# Substitutions in a minibinder against a Heyndrickxia methyltransferase domain

The binder covered a largely helical surface of the N6 adenine-specific DNA methyltransferase N-terminal domain-containing protein from Heyndrickxia. Aliphatic and aromatic side chains from the target's helices and neighbouring loops lined this surface, interspersed with polar and charged groups. The 79-residue minibinder met it with two helices.

Target sequence: MSISLEQLLSKCKEIMHGKHLFIVQDLLVLKIINDLFEKERREIRKDFLVRGICSKEVDGLIEEPEYFKGFYIPQSARWHNLTRLQKEASLDIYHALNDIVEKNDIDIPLFNTKRLSIPSGQSLRLVKLIDFYNFSPENIKEMYRIIHNWSQENEISSNSLMLLQA

Starting binder sequence: MKKKKKLSPEEKLKILEEKKKQYDEFSKETEEVMEEYFKKKEEGGDKDEIQSLFKRVLFLIIMMFNAPVQMAEIIQEMN

Folding the sequences together gives this model.
């Protein structure tokens, strides 16, 4: 691990020139879900192997959504597929986000799917940058802190604009 | 209708206040649920309850994240 989460977020903002930050949010959430999903998947695989189920059969079982307690990520939406994107990266990311929403039957929009008119070059740079970071449950606390600081910065900016309008 | 609606500065400031209130509500709940999640995880409690709490923490963080992103976009448009 070579960068902090704060440094990662700063670099993501730089790639986007401070615009369309909802795609940064969507990709970070996707990466968080992916890392925790893959961790759970490895644990389920170990459990089946300990129970004496052969490796070939286990490979099929760990694709079944019913064995997962967290969010399930269909194969098409898994992070390693996103890291291989070339052209049409923005469209492929959009499809992956929608696949996750559909597979998990989420009532509330988890992702902002209406704002994927972002150049594929920026999207690919974000994916490659975020790929260096490995998320764990403890990172959720750090993510909370950073989002909190971001909200405070926006509140200060909003108050300044309100004073200028008066 | 697909054209961009022009919001007045007063309307934009109103929306910023609404997003701040939304953030405050989610932030408070996030702290409470995160604390419960980590406590239950360390105690080795019911696995289904721990996973349900984690899903809720993640959802709350996403809702928290939406607010500052949307506020930043509105603030940028006001300049």
């Amino acid at each position: 691990m070579s960068i902090s989460l704060e440094q990662l977020l700063s670099k993501c903002k730089e790639i986007m020139h401070g615009k369309h930050l909802f795609i940064v949010q969507d990709l970070l959430v996707l990466k968080i879900i992916n890392d925790l999903f893959e961790k759970e998947r490895r644990e389920i695989r170990k459990d089946f192997l300990v129970r004496g189920i052969c490796s070939k059969e286990v490979d099929g079982l760990i694709e079944e959504p019913e064995y997962f307690k967290g969010f399930y990520i269909p194969q098409s939406a898994r992070w390693h597929n996103l890291t291989r994107l070339q052209k049409e990266a923005s469209l492929d990311i959009y499809h992956a986000l929608n696949d996750i929403v559909e597979k998990n039957d989420i009532d509330i929009p988890l992702f902002n799917t209406k704002r994927l008119s972002i150049p594929s070059g920026q999207s690919l740079r974000l994916v490659k940058l975020i790929d260096f970071y490995n998320f764990s449950p403890e990172n959720i606390k750090e993510m909370y802190r950073i989002i909190h600081n971001w909200s405070q910065e926006n509140e200060i900016s909003s108050n300044s604009l309100m004073l200028l309008q008066a | 209708m697909k054209k961009k609606k022009k919001l007045s500065p007063e309307e934009k400031l109103k929306i910023l206040e609404e997003k701040k209130k939304q953030y405050d509500e989610f932030s408070k709940e996030t702290e409470e649920v995160m604390e419960e999640y980590f406590k239950k995880k360390e105690e080795g409690g019911d696995k289904d309850e721990i996973q349900s709490l984690f899903k809720r923490v993640l959802f709350l963080i996403i809702m928290m994240f939406n607010a500052p992103v949307q506020m930043a976009e509105i603030i940028q448009e006001m300049n």

All structures and binding effects described here were computed, and none is an experimental observation. Each variant was made from the running best, initially the starting design, and compared with it.

## M63F

With M63F, the binder was expected to bind less tightly. Met63, on binder helix 2, had only grazed target Ile108. A rigid ring may have fitted this spot less well than flexible methionine, but the variant could not be placed reliably on the target.

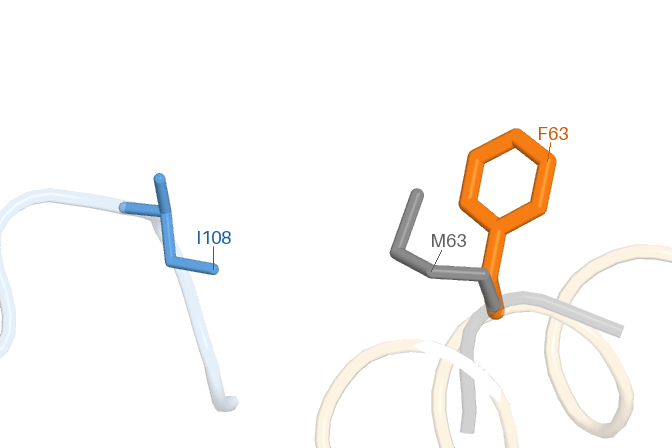
M63F beside target Ile108, with the old side chain in gray, the new one in orange and the target residue in blue. Throughout, dashed lines are the polar contacts of just the one model drawn; the discussion ignores those that don't recur across predictions.

## T30S

With T30S in place, predicted binding was weaker than for the running best. Thr30, on binder helix 1, had rested against target Tyr144. Serine keeps the hydroxyl but lacks the methyl group, so lost packing was a plausible cause, although the variant's own contacts remained uncertain.

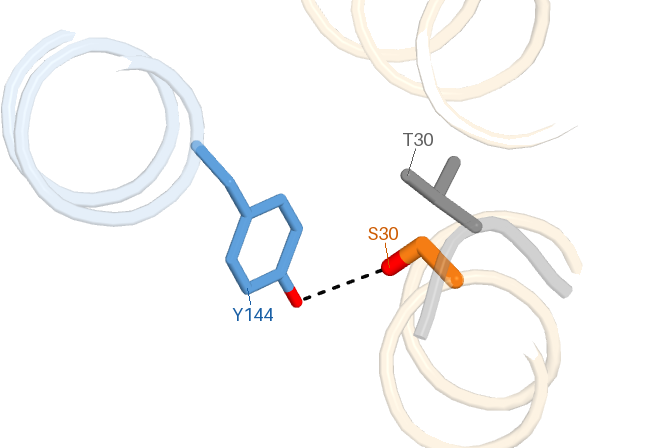
T30S beside target Tyr144.

## M64F

On evaluation, M64F was predicted to bind more weakly than the running best. Met64, on binder helix 2, had lain against target Tyr144 and Ile147. No dependable complex emerged with phenylalanine. Since both side chains are hydrophobic, shape or flexibility probably made the difference.

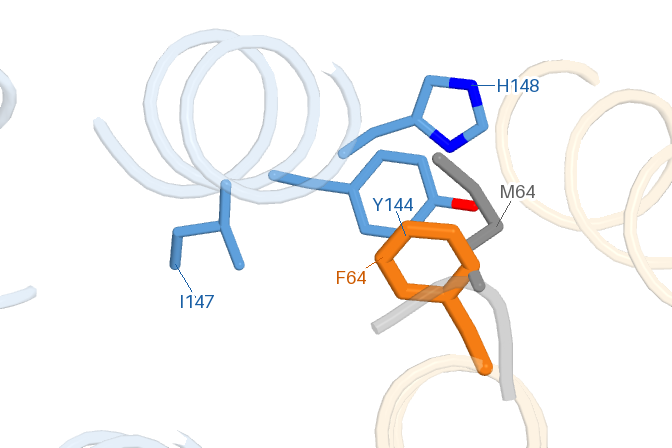
M64F with target Tyr144, Ile147 and His148.

## E73K

The computed reading on E73K was a loss in affinity. Glu73, on binder helix 2, had made only glancing contact with target His20, Leu21 and Phe22, and the variant's placement was unresolved. Charge reversal may have been unfavourable, but those light contacts did not explain the loss.

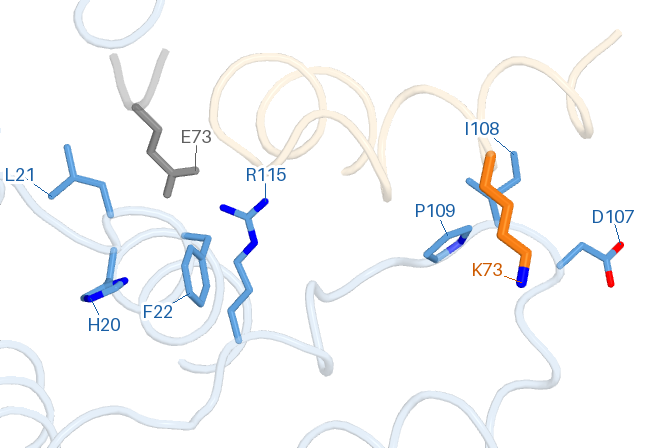
E73K laid onto the earlier design's pose, with target residues including His20, Leu21, Phe22 and Arg115.

## S27M and I62S

For binding to the target, S27M with I62S was predicted to be detrimental. Ser27 on binder helix 1 had hydrogen-bonded to target Tyr144, while Ile62 on helix 2 had packed against target Val29 and Leu110. The pair removed both a bonding hydroxyl and a hydrophobic side chain, and yielded no trustworthy pose. Their effects could not be separated.

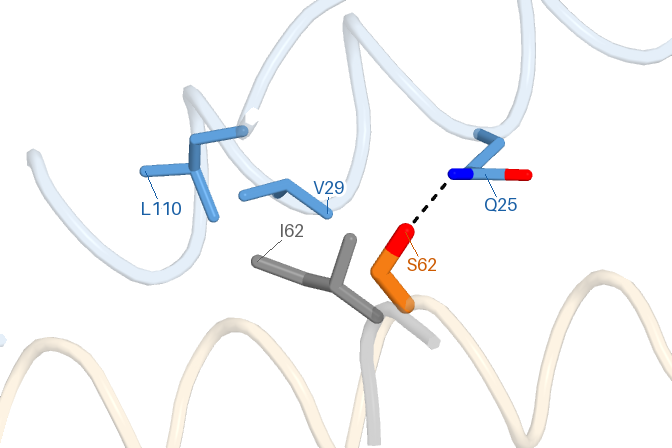
I62S with target Gln25, Val29 and Leu110.

## F65I

All told, the F65I variant was modelled as binding more weakly. Phe65, on binder helix 2, had nestled among target Gln25, Leu28, Ile147 and Trp150. The shorter, branched isoleucine probably could not span this pocket, though its position was not established.

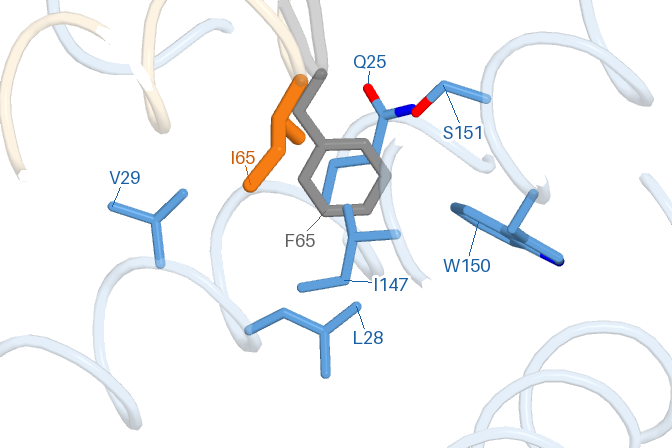
F65I with target residues including Gln25, Leu28, Ile147 and Trp150.

## Y37E

With Y37E, the binder was expected to bind less tightly. Tyr37, on binder helix 1, had merely brushed target Pro137, and the glutamate variant had no well-defined binding mode. So marginal a contact offered little explanation. The starting design remained the running best.

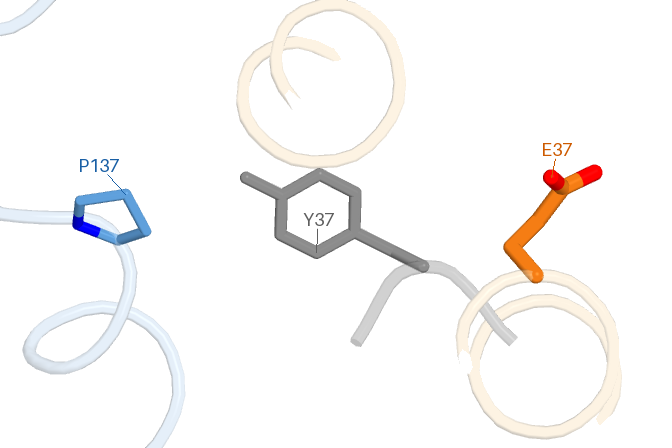
Y37E superimposed on the earlier design's pose, near target Pro137.

## F59L

With F59L in place, predicted binding was far stronger than for the running best. Phe59, on binder helix 2, had packed against target Ile108; leucine kept that contact and also reached target Phe71. Binder Ile61 gained packing with target Met143 and Ile147, and the backbone of binder Phe65 formed a hydrogen bond to target Gln25. Farther out, binder Leu13, Lys20 and Ile75 lost packing contacts.

The smaller hydrophobic side chain may have fitted the target's loops better and let the middle of helix 2 settle more closely. F59L was carried forward.

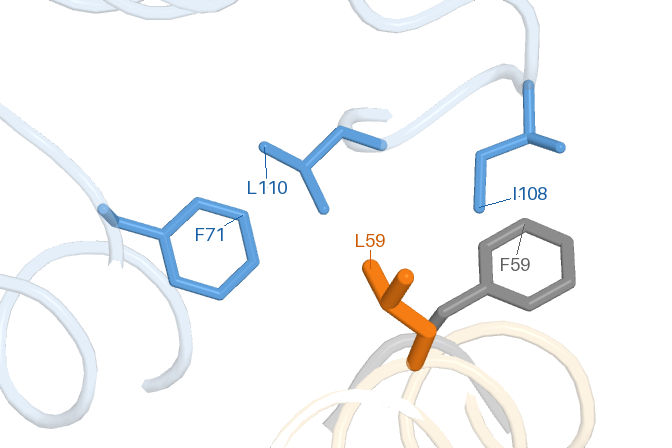
F59L with target Phe71, Ile108 and Leu110.

## D24N

When evaluated, D24N was predicted to bind about as strongly as the running best. Neither side chain made lasting contact with the target from this helix 1 position. Elsewhere, binder Leu13 and Lys20 gained contacts while binder Phe65 and Asn66 lost hydrogen bonds, with no evident net effect. The substitution was not retained.

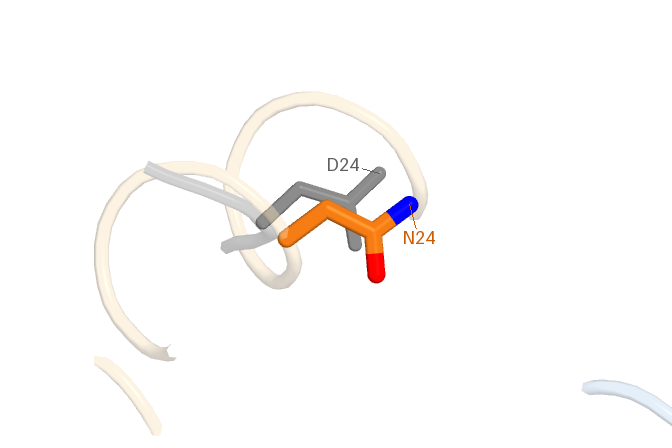
D24N, with no target residue close enough to be drawn.

## I62T

For I62T, the prediction pointed to a large loss in affinity. Binder Ile62 had packed against target Val29 and Leu110. Threonine kept the latter contact and made a backbone hydrogen bond to target Gln25, but no longer reached Val29. The binder shifted, and its Val57, Leu59 and Ile61 also lost packing. A smaller, more polar side chain apparently covered this hydrophobic patch poorly.

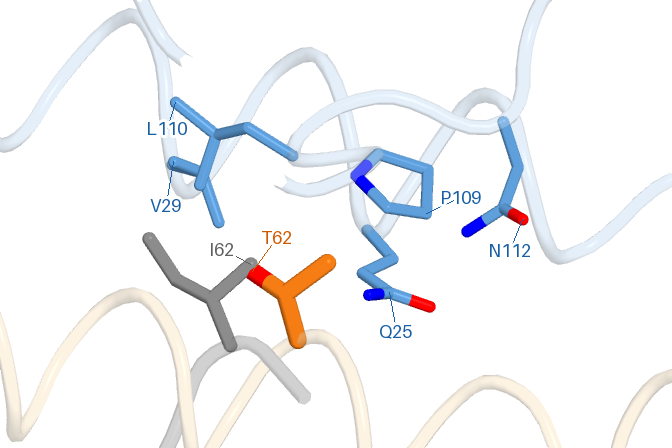
I62T with target residues including Gln25, Val29 and Leu110.

## K20Y and Y23L

For binding, K20Y with Y23L was computed to be strongly detrimental. On binder helix 1, Lys20 had no persistent target contact in the running best, whereas Tyr23 hydrogen-bonded to target His148 and packed against His148 and Ser151. Leucine offers neither the ring nor the hydroxyl, which could account for the loss. However, the variant's geometry was uncertain, and a cost from K20Y could not be excluded.

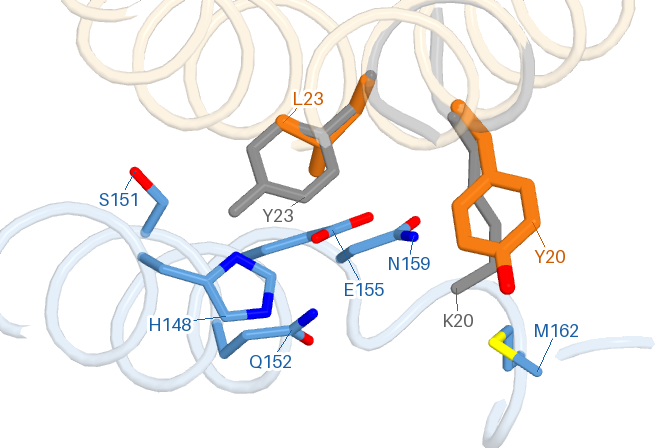
K20Y and Y23L laid onto the earlier design's pose, with target residues including His148, Ser151 and Glu155.

## I61F

Overall, the I61F variant was predicted to bind more weakly. Ile61, on binder helix 2, had sat among target Ile140, Met143, Tyr144 and Ile147. Phenylalanine kept these partners except Ile140, and the binder moved. Its Leu13 and Tyr37 gained outlying contacts, but its Val57 lost packing and its Phe65 and Asn66 lost hydrogen bonds. The ring was probably too bulky to preserve the seating of helix 2.

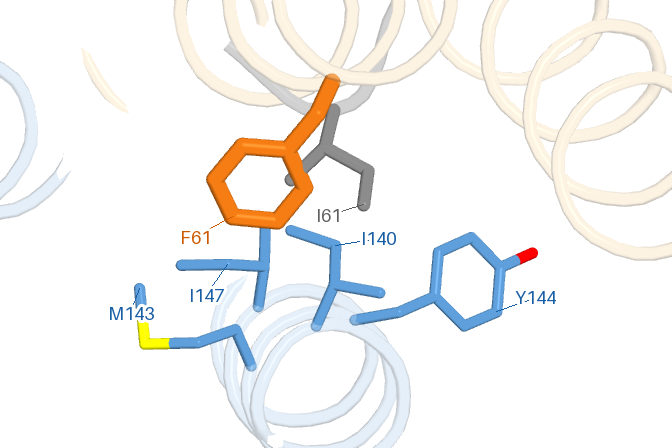
I61F with target Ile140, Met143, Tyr144 and Ile147.

## I62K

With I62K, the binder was expected to bind much less tightly. Lysine retained contact with target Leu110 and formed a salt bridge to target Asp26, but gave up isoleucine's packing against target Val29. In the altered pose, binder Lys41 paired with target Glu138, while binder Val57 and Ile61 left target Ile140. As with threonine, new polar interactions seemed unable to replace hydrophobic packing.

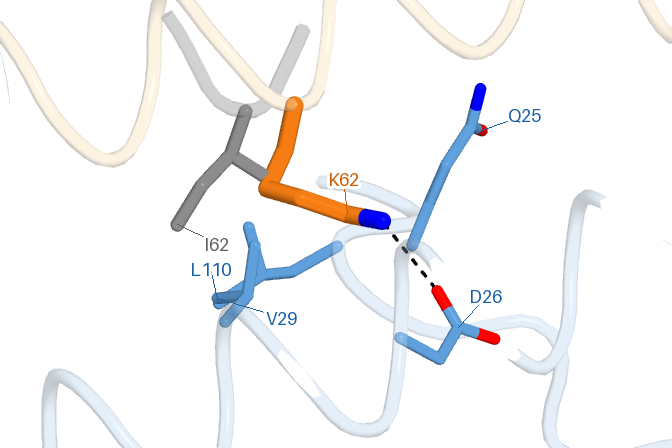
I62K with target Gln25, Asp26, Val29 and Leu110.

## L16R and I61K

With L16R and I61K in place, modelled binding was far weaker than for the running best. Leu16, on binder helix 1, had scarcely reached target Asn159, whereas binder Ile61 had occupied the hydrophobic patch around target Met143 and Ile147. Burying a charge there would probably be costly, but no reliable structure was obtained and neither substitution was tested alone.

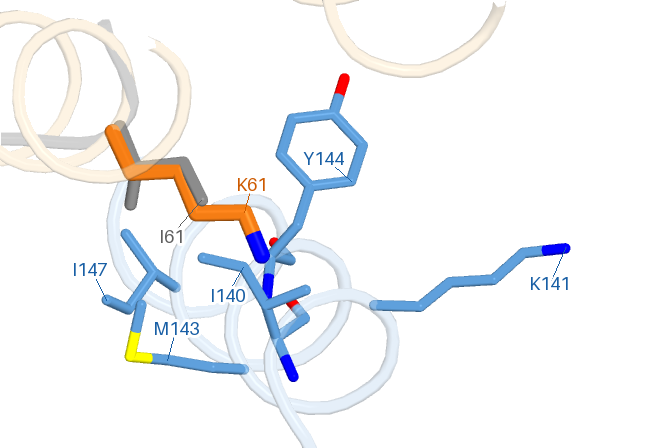
I61K overlaid on the earlier design's pose, with target Ile140, Lys141, Met143, Tyr144 and Ile147.

## N66H and M71F

Evaluated together, N66H and M71F gave a binder predicted to bind more strongly than the running best. Both lay on binder helix 2. His66 preserved asparagine's hydrogen bond to the backbone of target Leu110 and added packing against target Phe111 and Asn112. Binder Met71 had lacked a stable partner, whereas the phenylalanine replacing it met target Ile156.

Each ring offered additional packing surface, so either or both may have produced the gain. Both were carried forward alongside F59L.

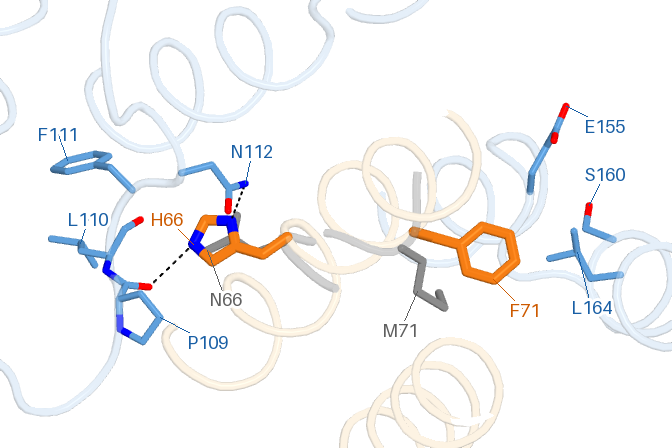
N66H and M71F with target residues including Leu110, Phe111, Asn112, Glu155 and Leu164.

## F65Q

The computed reading on F65Q was a large loss in affinity. Binder Phe65 had contacted target Leu9, Gln25, Leu28, Ile147 and Trp150; glutamine packed only against Gln25. The binder repositioned, and despite some new contacts elsewhere, its Phe54 and Ile61 lost packing. Together with F65I, this suggested that the pocket needed both the size and the nonpolar face of the ring.

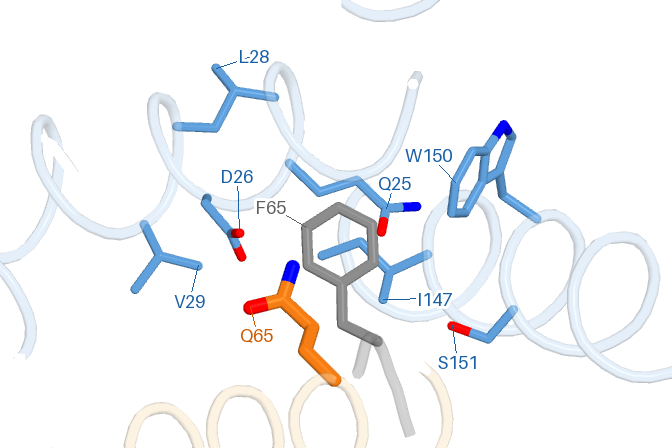
F65Q with target residues including Gln25, Leu28, Ile147 and Trp150.

## P68I

For binding to the target, P68I was predicted to be beneficial. In the running best, Pro68 on binder helix 2 had packed only against target Ser151. Isoleucine extended this to target Ile147, Trp150 and Asn154. Binder Lys20 and Leu58 gained packing, binder Tyr23 traded a hydrogen bond to the backbone of target His148 for one to Ser151, and binder Met64 lost some contacts.

Isoleucine probably covered the hydrophobic surface more fully, and restoring the backbone NH that proline lacks may also have steadied the helix. P68I was carried forward.

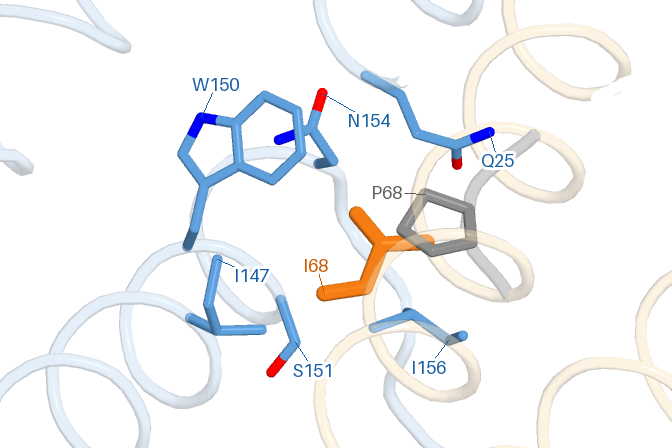
P68I with target residues including Ile147, Trp150, Ser151 and Asn154.

## K28A

All told, the K28A variant was predicted to bind much like the running best. Neither lysine nor alanine engaged the target consistently from this position on binder helix 1, in keeping with the neutral result. The substitution was not retained.

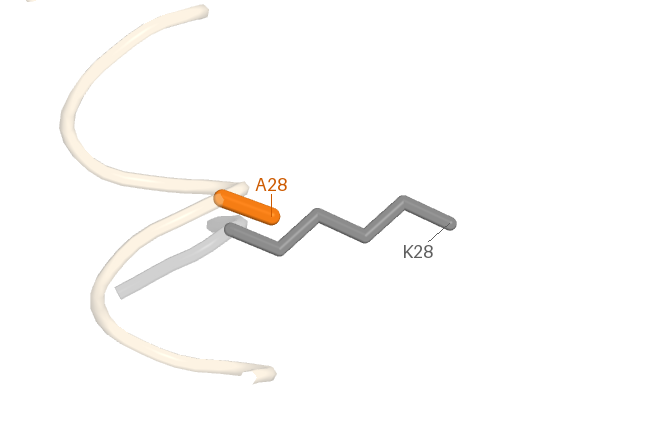
K28A, with no target residue near enough to be shown.

## The design with F59L, N66H, P68I and M71F

The best design overall combined F59L, N66H, P68I and M71F. It was predicted to bind far more strongly than the starting design, and its interface was modelled with confidence.

Final binder sequence: MKKKKKLSPEEKLKILEEKKKQYDEFSKETEEVMEEYFKKKEEGGDKDEIQSLFKRVLLLIIMMFHAIVQFAEIIQEMN

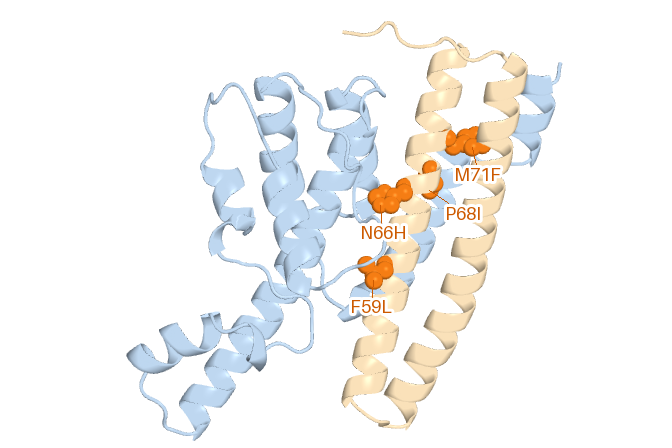
The final complex, with the target in pale blue, the binder in pale orange and side chains that differ from the start as orange spheres.

## What the predictions favoured on this target

The predictions favoured a closely fitted hydrophobic face on binder helix 2. Its centre comprised isoleucine at 61 against target Ile140, Met143 and Ile147, isoleucine at 62 against target Val29 and Leu110, and phenylalanine at 65 beside target Leu28 and Trp150. Shape mattered around this core: leucine was preferred to phenylalanine at binder position 59, methionine to phenylalanine at 63 and 64, and isoleucine to proline at 68. Histidine at 66 and phenylalanine at 71 were favoured as a pair.

Binder helix 1 supplied a more polar flank, with Ser27, Thr30 and Glu31 around target Tyr144, and binder Tyr23 hydrogen-bonded to target His148 and Ser151. Of these, only Thr30 was changed alone, and it was preferred to serine. Binder positions 24 and 28 tolerated the substitutions tried.

The predictions argued against polar or charged side chains in the helix 2 core, even when they added a hydrogen bond or salt bridge. They also disfavoured phenylalanine at binder position 61, removal of the ring at 65, and the charge changes Y37E and E73K at the rim.